The target is a PepSY domain-containing protein from Sphingomonadaceae, possibly a single domain of it: MINLNDASRRSALFRAIRDAGLACQNVIQAERLPDEKEGPVWRAQCEDKSYHLVIVQADGTANVVSRTR

The starting binder is a nanobody (VHH): QVQLVESGGGLVQVGGSLRLSCVVSGSISSFYDMGWYRQAPGKRREMVADIYSDGSTNYAGSVKGRFTISRDNAKKTSYLQMNNVKPEDTGVYYCRLDSLAEYWGQGTQVTVSS

Co-folded model of the target and the binder:
């Protein structure tokens, strides 16, 4: 079965956002967006309703960009 | 570059045991799930076992009670212990890692002979 456990994904997004120095108590929602040239792109919503894009690079590292929505 | 390398495949007699390993190299999130899938010739790749970052597991019905998945987070390694193997277990076994992206190994052949 393809990965049905979303908790690991939310934890990975949370860690990436915190490692980027951004405030986030918890990731409550994650949405996969169309891939960029680098790789998968995720839109994460934190508990305070802030949004961050998490862009997975070819080497496996994550680049994080904050968004208004 | 993230790579998954399977090892431990080979020939095993019906009723025997075999242990597969999958080592992850490269930069990844500290939170990831791992799994083992298999594919016999002419068939679709099917799930065998998953192990999640919290240590919980899930098994295909055809392998419950015979196969055990485990992981060693310090070594970034997943293991599949295959016991009481059957001819139906023959195929190429692939390691899978899932986190913010999906990664697959190249596969290791397991052949069950009578």
């Amino acid at each position: 079965m393809i990965n049905l456990n979303d908790a690991s994904r939310r934890s990975a997004l949370f860690r990436a956002i915190r490692d980027a120095g951004l405030a986030c108590q918890n990731v409550i929602q994650a949405e996969r967006l169309p891939d960029e040239k680098e790789g998968p792109v995720w839109r994460a919503q934190c508990e305070d309703k802030s949004y961050h894009l998490v862009i997975v690079q070819a080497d496996g590292t994550a680049n994080v960009v904050s968004r208004t929505r | 570059q993230v790579q998954l390398v399977e090892s431990g495949g080979g020939l095993v007699q019906v009723g025997g045991s075999l242990r597969l390993s999958c080592v992850v190299s490269g930069s990844i999130s500290s939170f990831y799930d791992m799994g083992w899938y298999r594919q016999a010739p002419g068939k679709r790749r099917e799930m065998v076992a998953d192990i999640y970052s919290d240590g919980s597991t899930n098994y295909a019905g055809s392998v419950k009670g015979r196969f055990t998945i485990s992981r060693d987070n310090a070594k970034k390694t997943s293991y599949l212990q295959m016991n009481n193997v059957k001819p139906e277990d023959t195929g190429v076994y692939y390691c899978r890692l899932d986190s913010l992206a999906e990664y697959w190994g190249q596969g290791t052949q397991v052949t069950v002979s009578s």

The site combines a helical stretch of the target, from Ser8 to Asp19, with strand and loop residues including Trp42, Val56 and Ala58 to Thr61. It offers both charged and hydrophobic side chains.

All structures and outcomes here are computed predictions, untested by experiment. Numbering is sequential along each chain, with no antibody scheme applied. Every swap is in the binder's loops CDR1, CDR2 or CDR3, and each design is compared with the best so far, called the reference. The first reference is the starting nanobody, which has no reliable placement on the target.

## Design 1: positions 52 and 100

The variant with tyrosine 52 to histidine in CDR2 and leucine 100 to tyrosine in CDR3 is predicted to behave as a poorer binder. One ring shrinks and another is added, but neither design has a dependable pose, so contacts cannot explain the result.

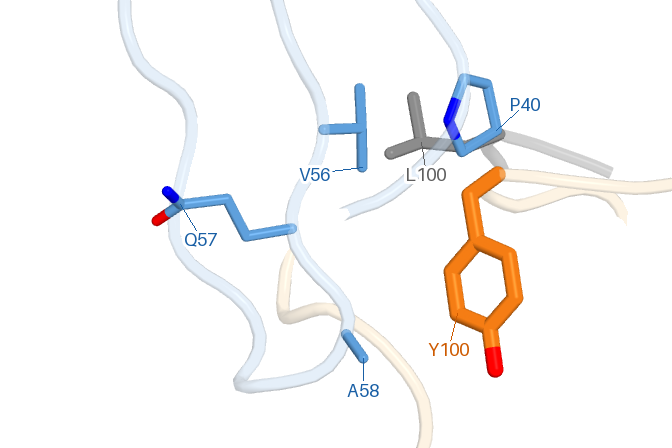
Leucine 100 to tyrosine, with the old binder overlaid on the new pose, showing the old side chain in gray, the new in orange, and target Pro40, Val56, Gln57 and Ala58 in blue. The close-ups each come from a single predicted structure, whose polar contacts are dashed; the description keeps to bonds found in a majority of the models.

## Design 2: positions 31 and 100

Carrying phenylalanine 31 to serine in CDR1 and leucine 100 to tyrosine, the nanobody is expected to bind less tightly than the reference. CDR1 gives up a hydrophobic ring, but with placement still uncertain, the cause stays open.

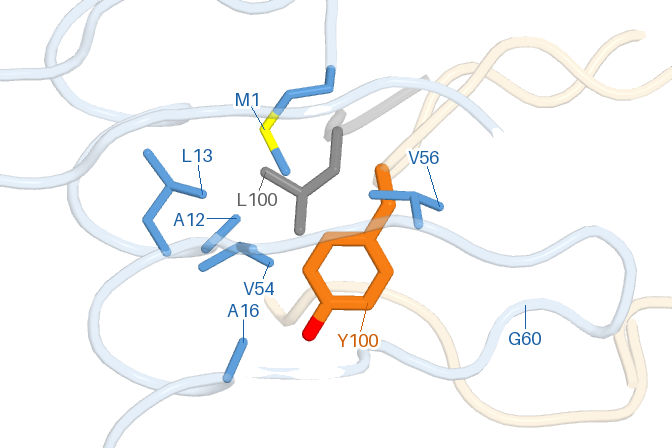
Leucine 100 to tyrosine, with target residues including Ala12, Leu13 and Val56.

## Design 3: positions 99 and 101

After serine 99 to glycine and alanine 101 to proline, predicted binding underperforms the reference. Glycine loosens the CDR3 backbone while proline restricts it, and no trustworthy interface emerges to interpret.

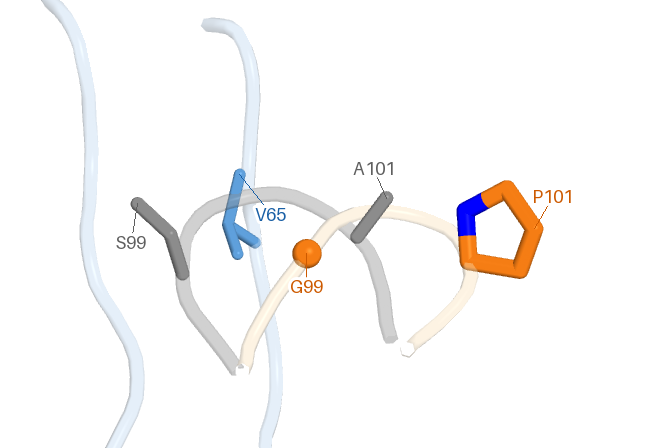
Serine 99 to glycine and alanine 101 to proline with target Val65, the old binder overlaid on the new pose.

## Design 4: positions 27 and 100

As for serine 27 to glycine in CDR1 with leucine 100 to isoleucine, the nanobody ends up with worse predicted binding. Isoleucine keeps leucine's size but branches nearer the backbone. The pose remains unresolved, and the starting sequence is still the reference.

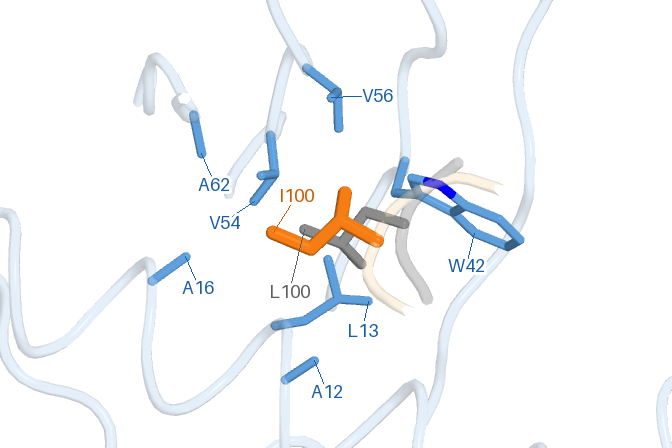
Leucine 100 to isoleucine, with target residues including Leu13, Trp42 and Val56.

## Design 5: positions 27 and 30

With serine 27 to histidine and serine 30 to proline, both in CDR1, the binder is predicted to hold the target more firmly. A credible pose appears, with His27 against target Thr61 and Pro30 against target Arg15. The rings offer more surface than serine, and proline may stiffen the loop, but their contributions cannot be separated. Both swaps carry forward.

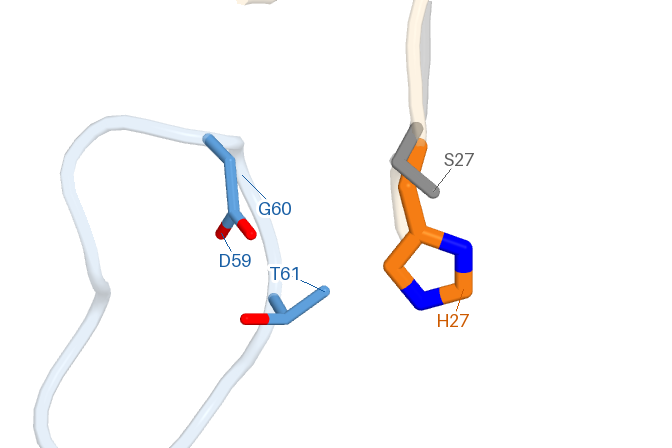
Serine 27 to histidine, with target Asp59, Gly60 and Thr61.

## Design 6: positions 53 and 98

The variant with serine 53 to threonine in CDR2 and aspartate 98 to serine in CDR3 is modelled as roughly equivalent to the reference. Thr53 hydrogen bonds to target Ser8, which Ser53 only grazes, while neither residue at 98 makes a lasting contact. The added bond brings no evident net gain, and neither swap is kept.

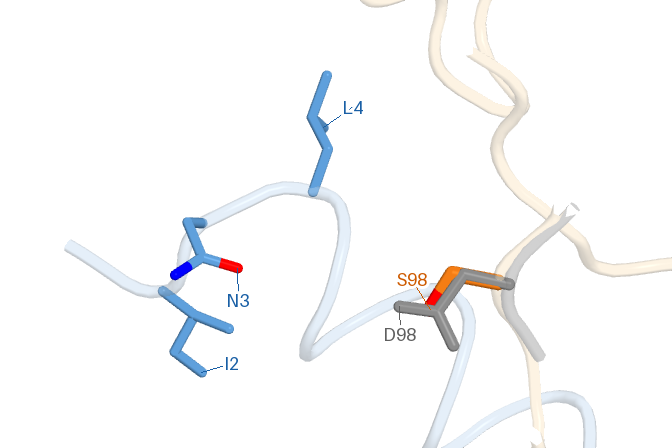
Aspartate 98 to serine, with target Ile2, Asn3 and Leu4.

## Design 7: positions 31 and 53

Given phenylalanine 31 to methionine and serine 53 to aspartate, the nanobody is predicted to bind less tightly. In the reference, Phe31 lies against target Ser11, Ala12 and Arg15, and Ser53 skims target Ser8. The variant has no reliable pose. A flexible chain may cover the helix less well than a ring, though the new charge could also be responsible.

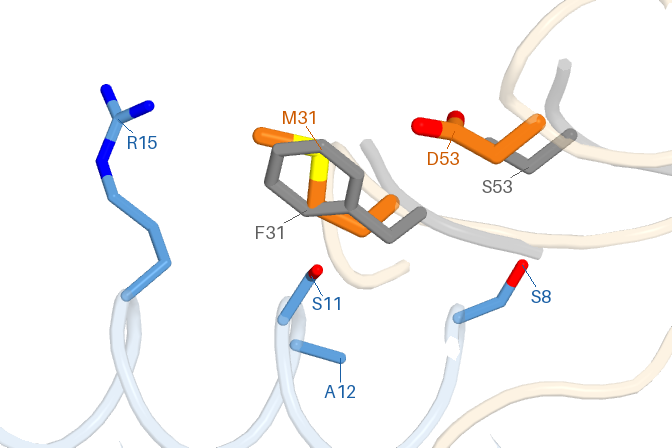
Phenylalanine 31 to methionine and serine 53 to aspartate, with target Ser8, Ser11, Ala12 and Arg15.

## Design 8: positions 29 and 102

After serine 29 to tyrosine in CDR1 and glutamate 102 to aspartate in CDR3, computed binding far outperforms the reference. Where Ser29 meets only target Ala12, Tyr29 spans target Arg15, Ala16, Thr61 and Ala62, and hydrogen bonds to the Ala62 backbone.

Backbone hydrogen bonds also form from binder Val2 to target Ala58 and from binder His27 to target Asp59. His27 bonds to the target's Gly60 backbone too, while binder Phe31 loses its packing against target Arg15. Position 102 has no steady contact either way, so the tyrosine bridging helix and strand is the likelier cause, although it is not tested alone. This design becomes the reference.

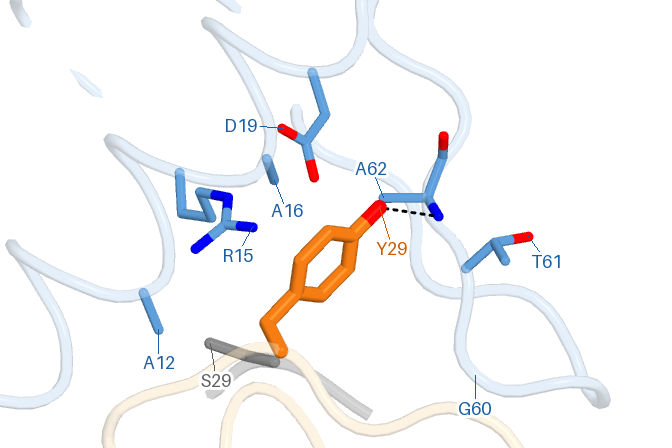
Serine 29 to tyrosine, with target residues including Arg15, Ala16, Thr61 and Ala62.

## Design 9: positions 53 and 100

As for serine 53 to glycine with leucine 100 to glutamine, predicted binding ends up far worse. In the reference, Ser53 hydrogen bonds to target Ser8, and Leu100 nestles among target Ala12, Leu13, Trp42 and Val56, its backbone bonding to Trp42. The variant cannot be placed with confidence. A polar amide probably suits that hydrophobic patch poorly, and glycine removes the hydroxyl at 53.

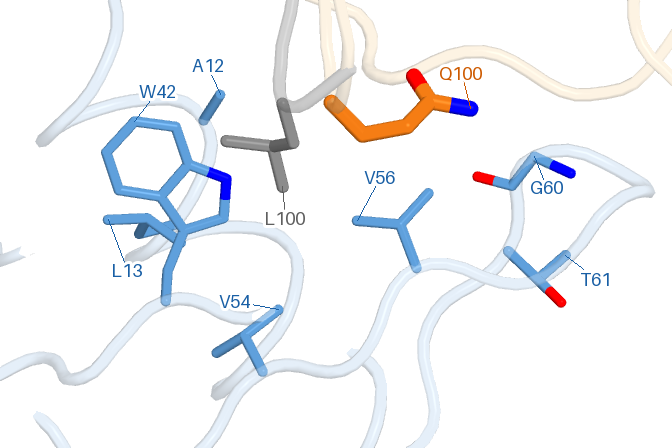
Leucine 100 to glutamine, overlaid on the earlier pose, with target residues including Leu13, Trp42 and Val56.

## Design 10: positions 50 and 53

The CDR2 variant with aspartate 50 to lysine and serine 53 to arginine is expected to bind far less tightly. Lys50 loses the aspartate's contact with target Ile2, and Arg53 merely brushes target Ser8 in place of a hydrogen bond. The pose shifts, breaking the backbone bonds to target Ala58 and Asp59 and separating binder Phe31 from target Ser8. Long, positive side chains may fit poorly here.

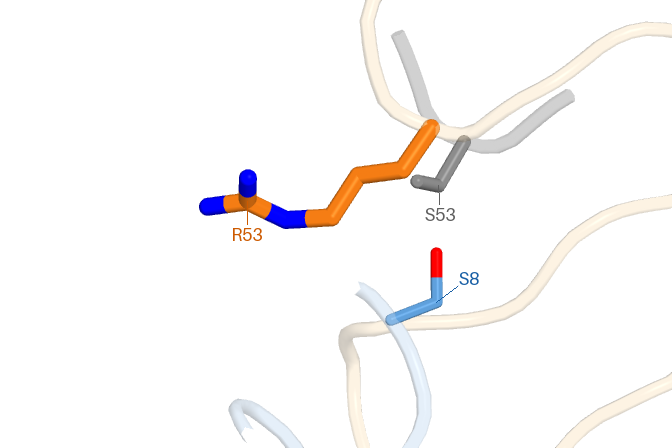
Serine 53 to arginine, with target Ser8.

## Design 11: positions 26 and 29

With glycine 26 to lysine and tyrosine 29 to asparagine in CDR1, the modelled binder holds the target far less firmly. Gly26 grazes target Asp59, whereas Lys26 finds no steady partner. Asn29 touches target Ala12 and bonds to its backbone, but lacks the tyrosine's reach. The bonds to the backbone of target Ala58, Asp59 and Gly60 disappear, while binder Phe31 gains contact with target Arg15 and binder Tyr52 with target Asn5. This near reversal of design 8 points to Tyr29, though lysine may contribute.

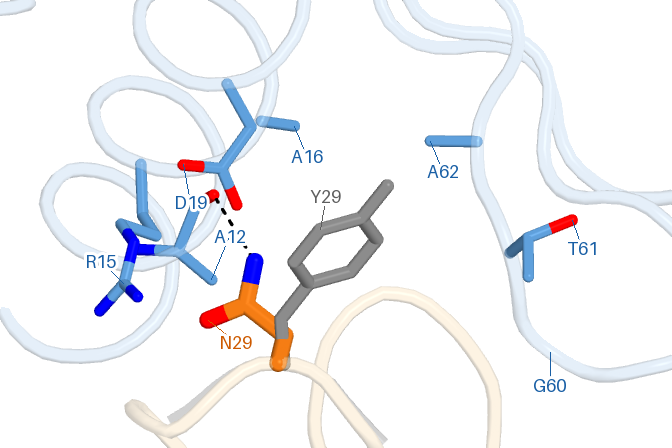
Tyrosine 29 to asparagine, with target residues including Ala12, Arg15 and Ala62.

## Design 12: positions 26 and 100

The variant with glycine 26 to methionine and leucine 100 to phenylalanine is predicted to behave as a severely compromised binder. No dependable pose remains. Phenylalanine may be too bulky for leucine's place beside target Trp42, or position 26, near target Asp59, may need glycine's flexibility.

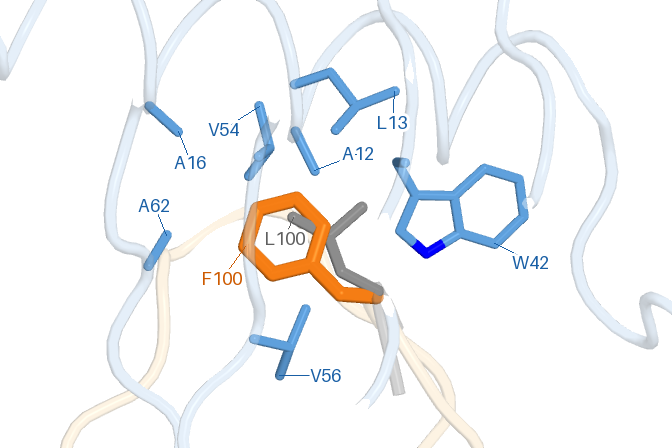
Leucine 100 to phenylalanine, with target residues including Ala12, Trp42 and Val56.

## Design 13: positions 96 and 100

Carrying arginine 96 to threonine and leucine 100 to phenylalanine in CDR3, the nanobody is predicted to bind far less tightly. The reference's Arg96 rests on target Ile2 and hydrogen bonds to its backbone, while the variant has no settled placement. Threonine probably lacks the reach, and phenylalanine is again suspect.

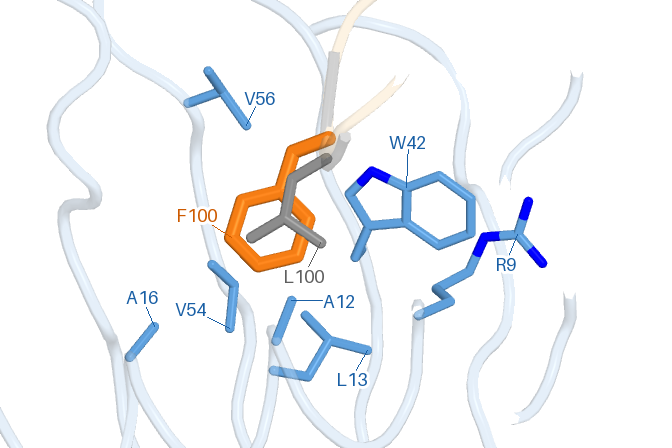
Leucine 100 to phenylalanine, with target residues including Arg9, Leu13 and Trp42.

## Design 14: positions 32 and 50

After tyrosine 32 to leucine in CDR1 and aspartate 50 to tyrosine, computed binding falls far below the reference. Beforehand, Tyr32 lightly touches target Leu4 and Asp50 lies against target Ile2; afterwards the pose is uncertain. A ring at 50 might crowd the target, but these modest contacts do not explain so large a loss.

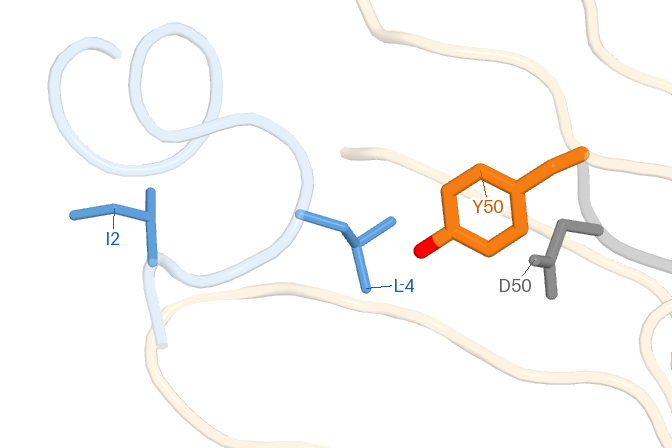
Aspartate 50 to tyrosine, with target Ile2 and Leu4.

## Design 15: positions 26 and 100

As for glycine 26 to alanine with leucine 100 to isoleucine, the nanobody ends up with far worse predicted binding. Even these conservative swaps leave no reliable pose. The target's hydrophobic patch may be sensitive to branching, or the binder may have no room for a side chain beside target Asp59.

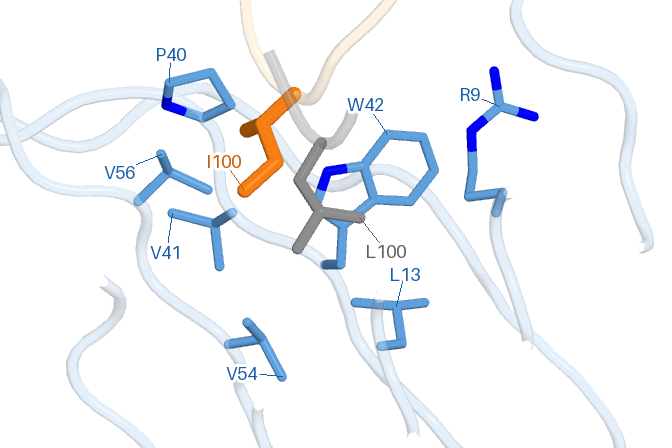
Leucine 100 to isoleucine, overlaid on the earlier pose, with target residues including Leu13, Trp42 and Val56.

## Design 16: positions 31 and 100

With phenylalanine 31 to tryptophan and leucine 100 to phenylalanine, the binder is expected to hold the target far less firmly. In the reference, Phe31 covers target Ser8 and Ser11 while Leu100 occupies the hydrophobic patch. Enlarging both leaves the placement unresolved, plausibly through crowding.

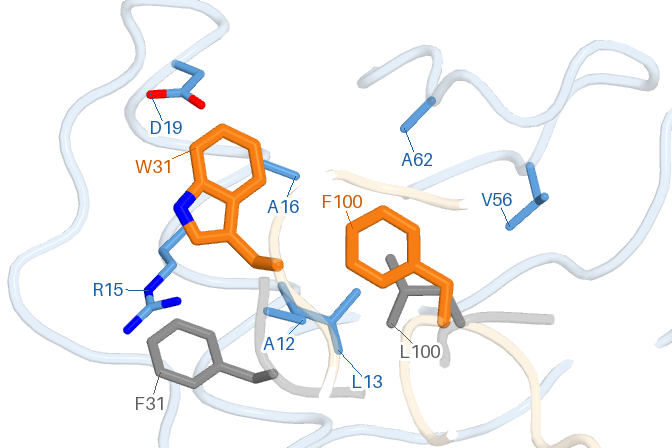
Phenylalanine 31 to tryptophan and leucine 100 to phenylalanine, with target residues including Ala12, Arg15 and Val56.

## Design 17: positions 33 and 99

The variant with aspartate 33 to serine in CDR1 and serine 99 to tyrosine in CDR3 is predicted to behave as an improved binder. Position 33 trades packing against target Leu4 for a light touch on Asn5. Position 99 goes from grazing target Leu4 and Arg9 to grazing Ala12 and Gly60.

The clearer changes lie elsewhere. Binder His27 leaves target Gly60, gaining packing on Asp59 and a backbone hydrogen bond with Thr61. Binder Tyr29 leaves target Thr61 and hydrogen bonds to Asp19. The benefit may therefore come indirectly, from how the binder sits. Both swaps enter the reference.

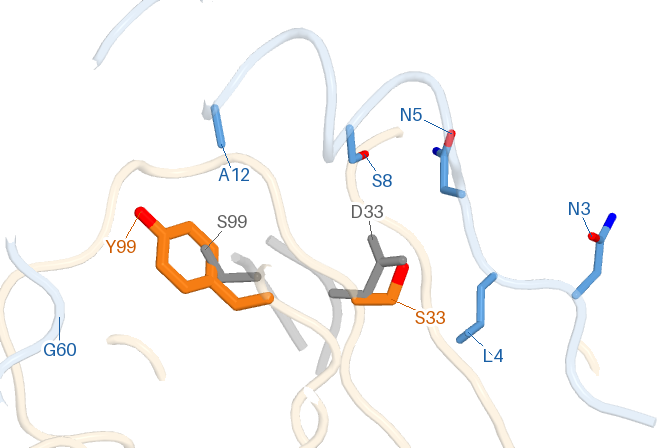
Aspartate 33 to serine and serine 99 to tyrosine, with target residues including Leu4, Asn5, Ala12 and Gly60.

## Design 18: positions 33 and 98

Given serine 33 to aspartate and aspartate 98 to serine, the nanobody is predicted to bind far less tightly. The reference's Asp98 forms a salt bridge with target Arg9, whereas Ser98 has no steady partner. Binder Leu100 also loses packing on Arg9, and binder Val2 on target Asp59. New hydrogen bonds from binder Asp33 and Ser53 to target Ser8 do not compensate. The lost charge pair probably matters, since the same swap at 98 is tolerated in design 6, where there is no bridge to break. The reversal at 33 may add to the cost.

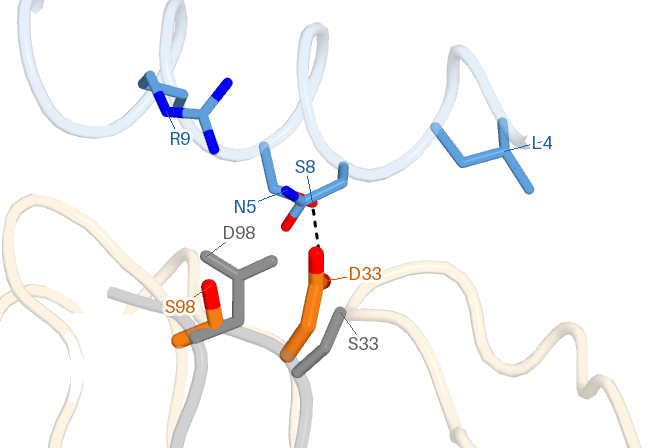
Serine 33 to aspartate and aspartate 98 to serine, with target Leu4, Asn5, Ser8 and Arg9.

## What the target wants

Design 17 is the best overall, with a confident modelled interface and far better predicted binding than the start. It carries the new residues His27, Tyr29, Pro30, Ser33, Tyr99 and Asp102.

Its sequence is: QVQLVESGGGLVQVGGSLRLSCVVSGHIYPFYSMGWYRQAPGKRREMVADIYSDGSTNYAGSVKGRFTISRDNAKKTSYLQMNNVKPEDTGVYYCRLDYLADYWGQGTQVTVSS

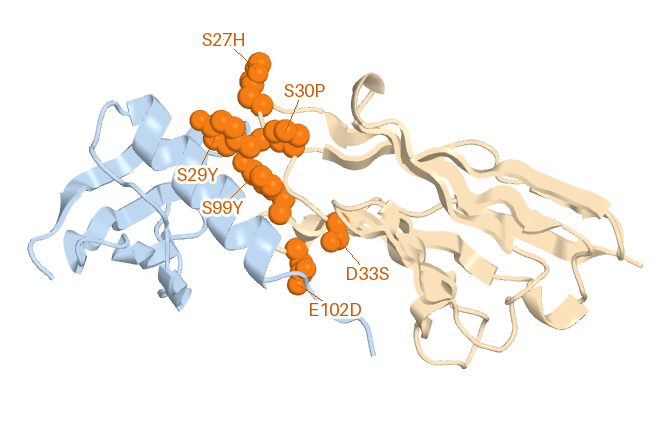
The final complex, with the target pale blue, the binder pale orange, and side chains that differ from the start as orange spheres.

The predictions favor aromatic CDR1 side chains along the target helix. Tyr29 lies on target Arg15 and Ala16 and hydrogen bonds to Asp19, while Phe31 covers target Ser8, Ser11, Ala12 and Arg15. Nearby, binder Val2 and His27 pair their backbones with target Ala58, Asp59 and Thr61 and add packing there.

In CDR3, they favor a negative charge at 98 facing target Arg9, and leucine at 100 against target Leu13, Trp42 and Val56. Binder Ala101 on target Pro40 and binder Tyr52 on target Asn5 complete the interface.

They disfavor aromatic, polar or differently branched replacements for binder Leu100, replacing Gly26 or Phe31, shortening Tyr29, and putting long positive side chains at 50 and 53. Because the swaps come in pairs, each preference is an inference, best supported where it recurs with different partners, as it does for keeping leucine at 100.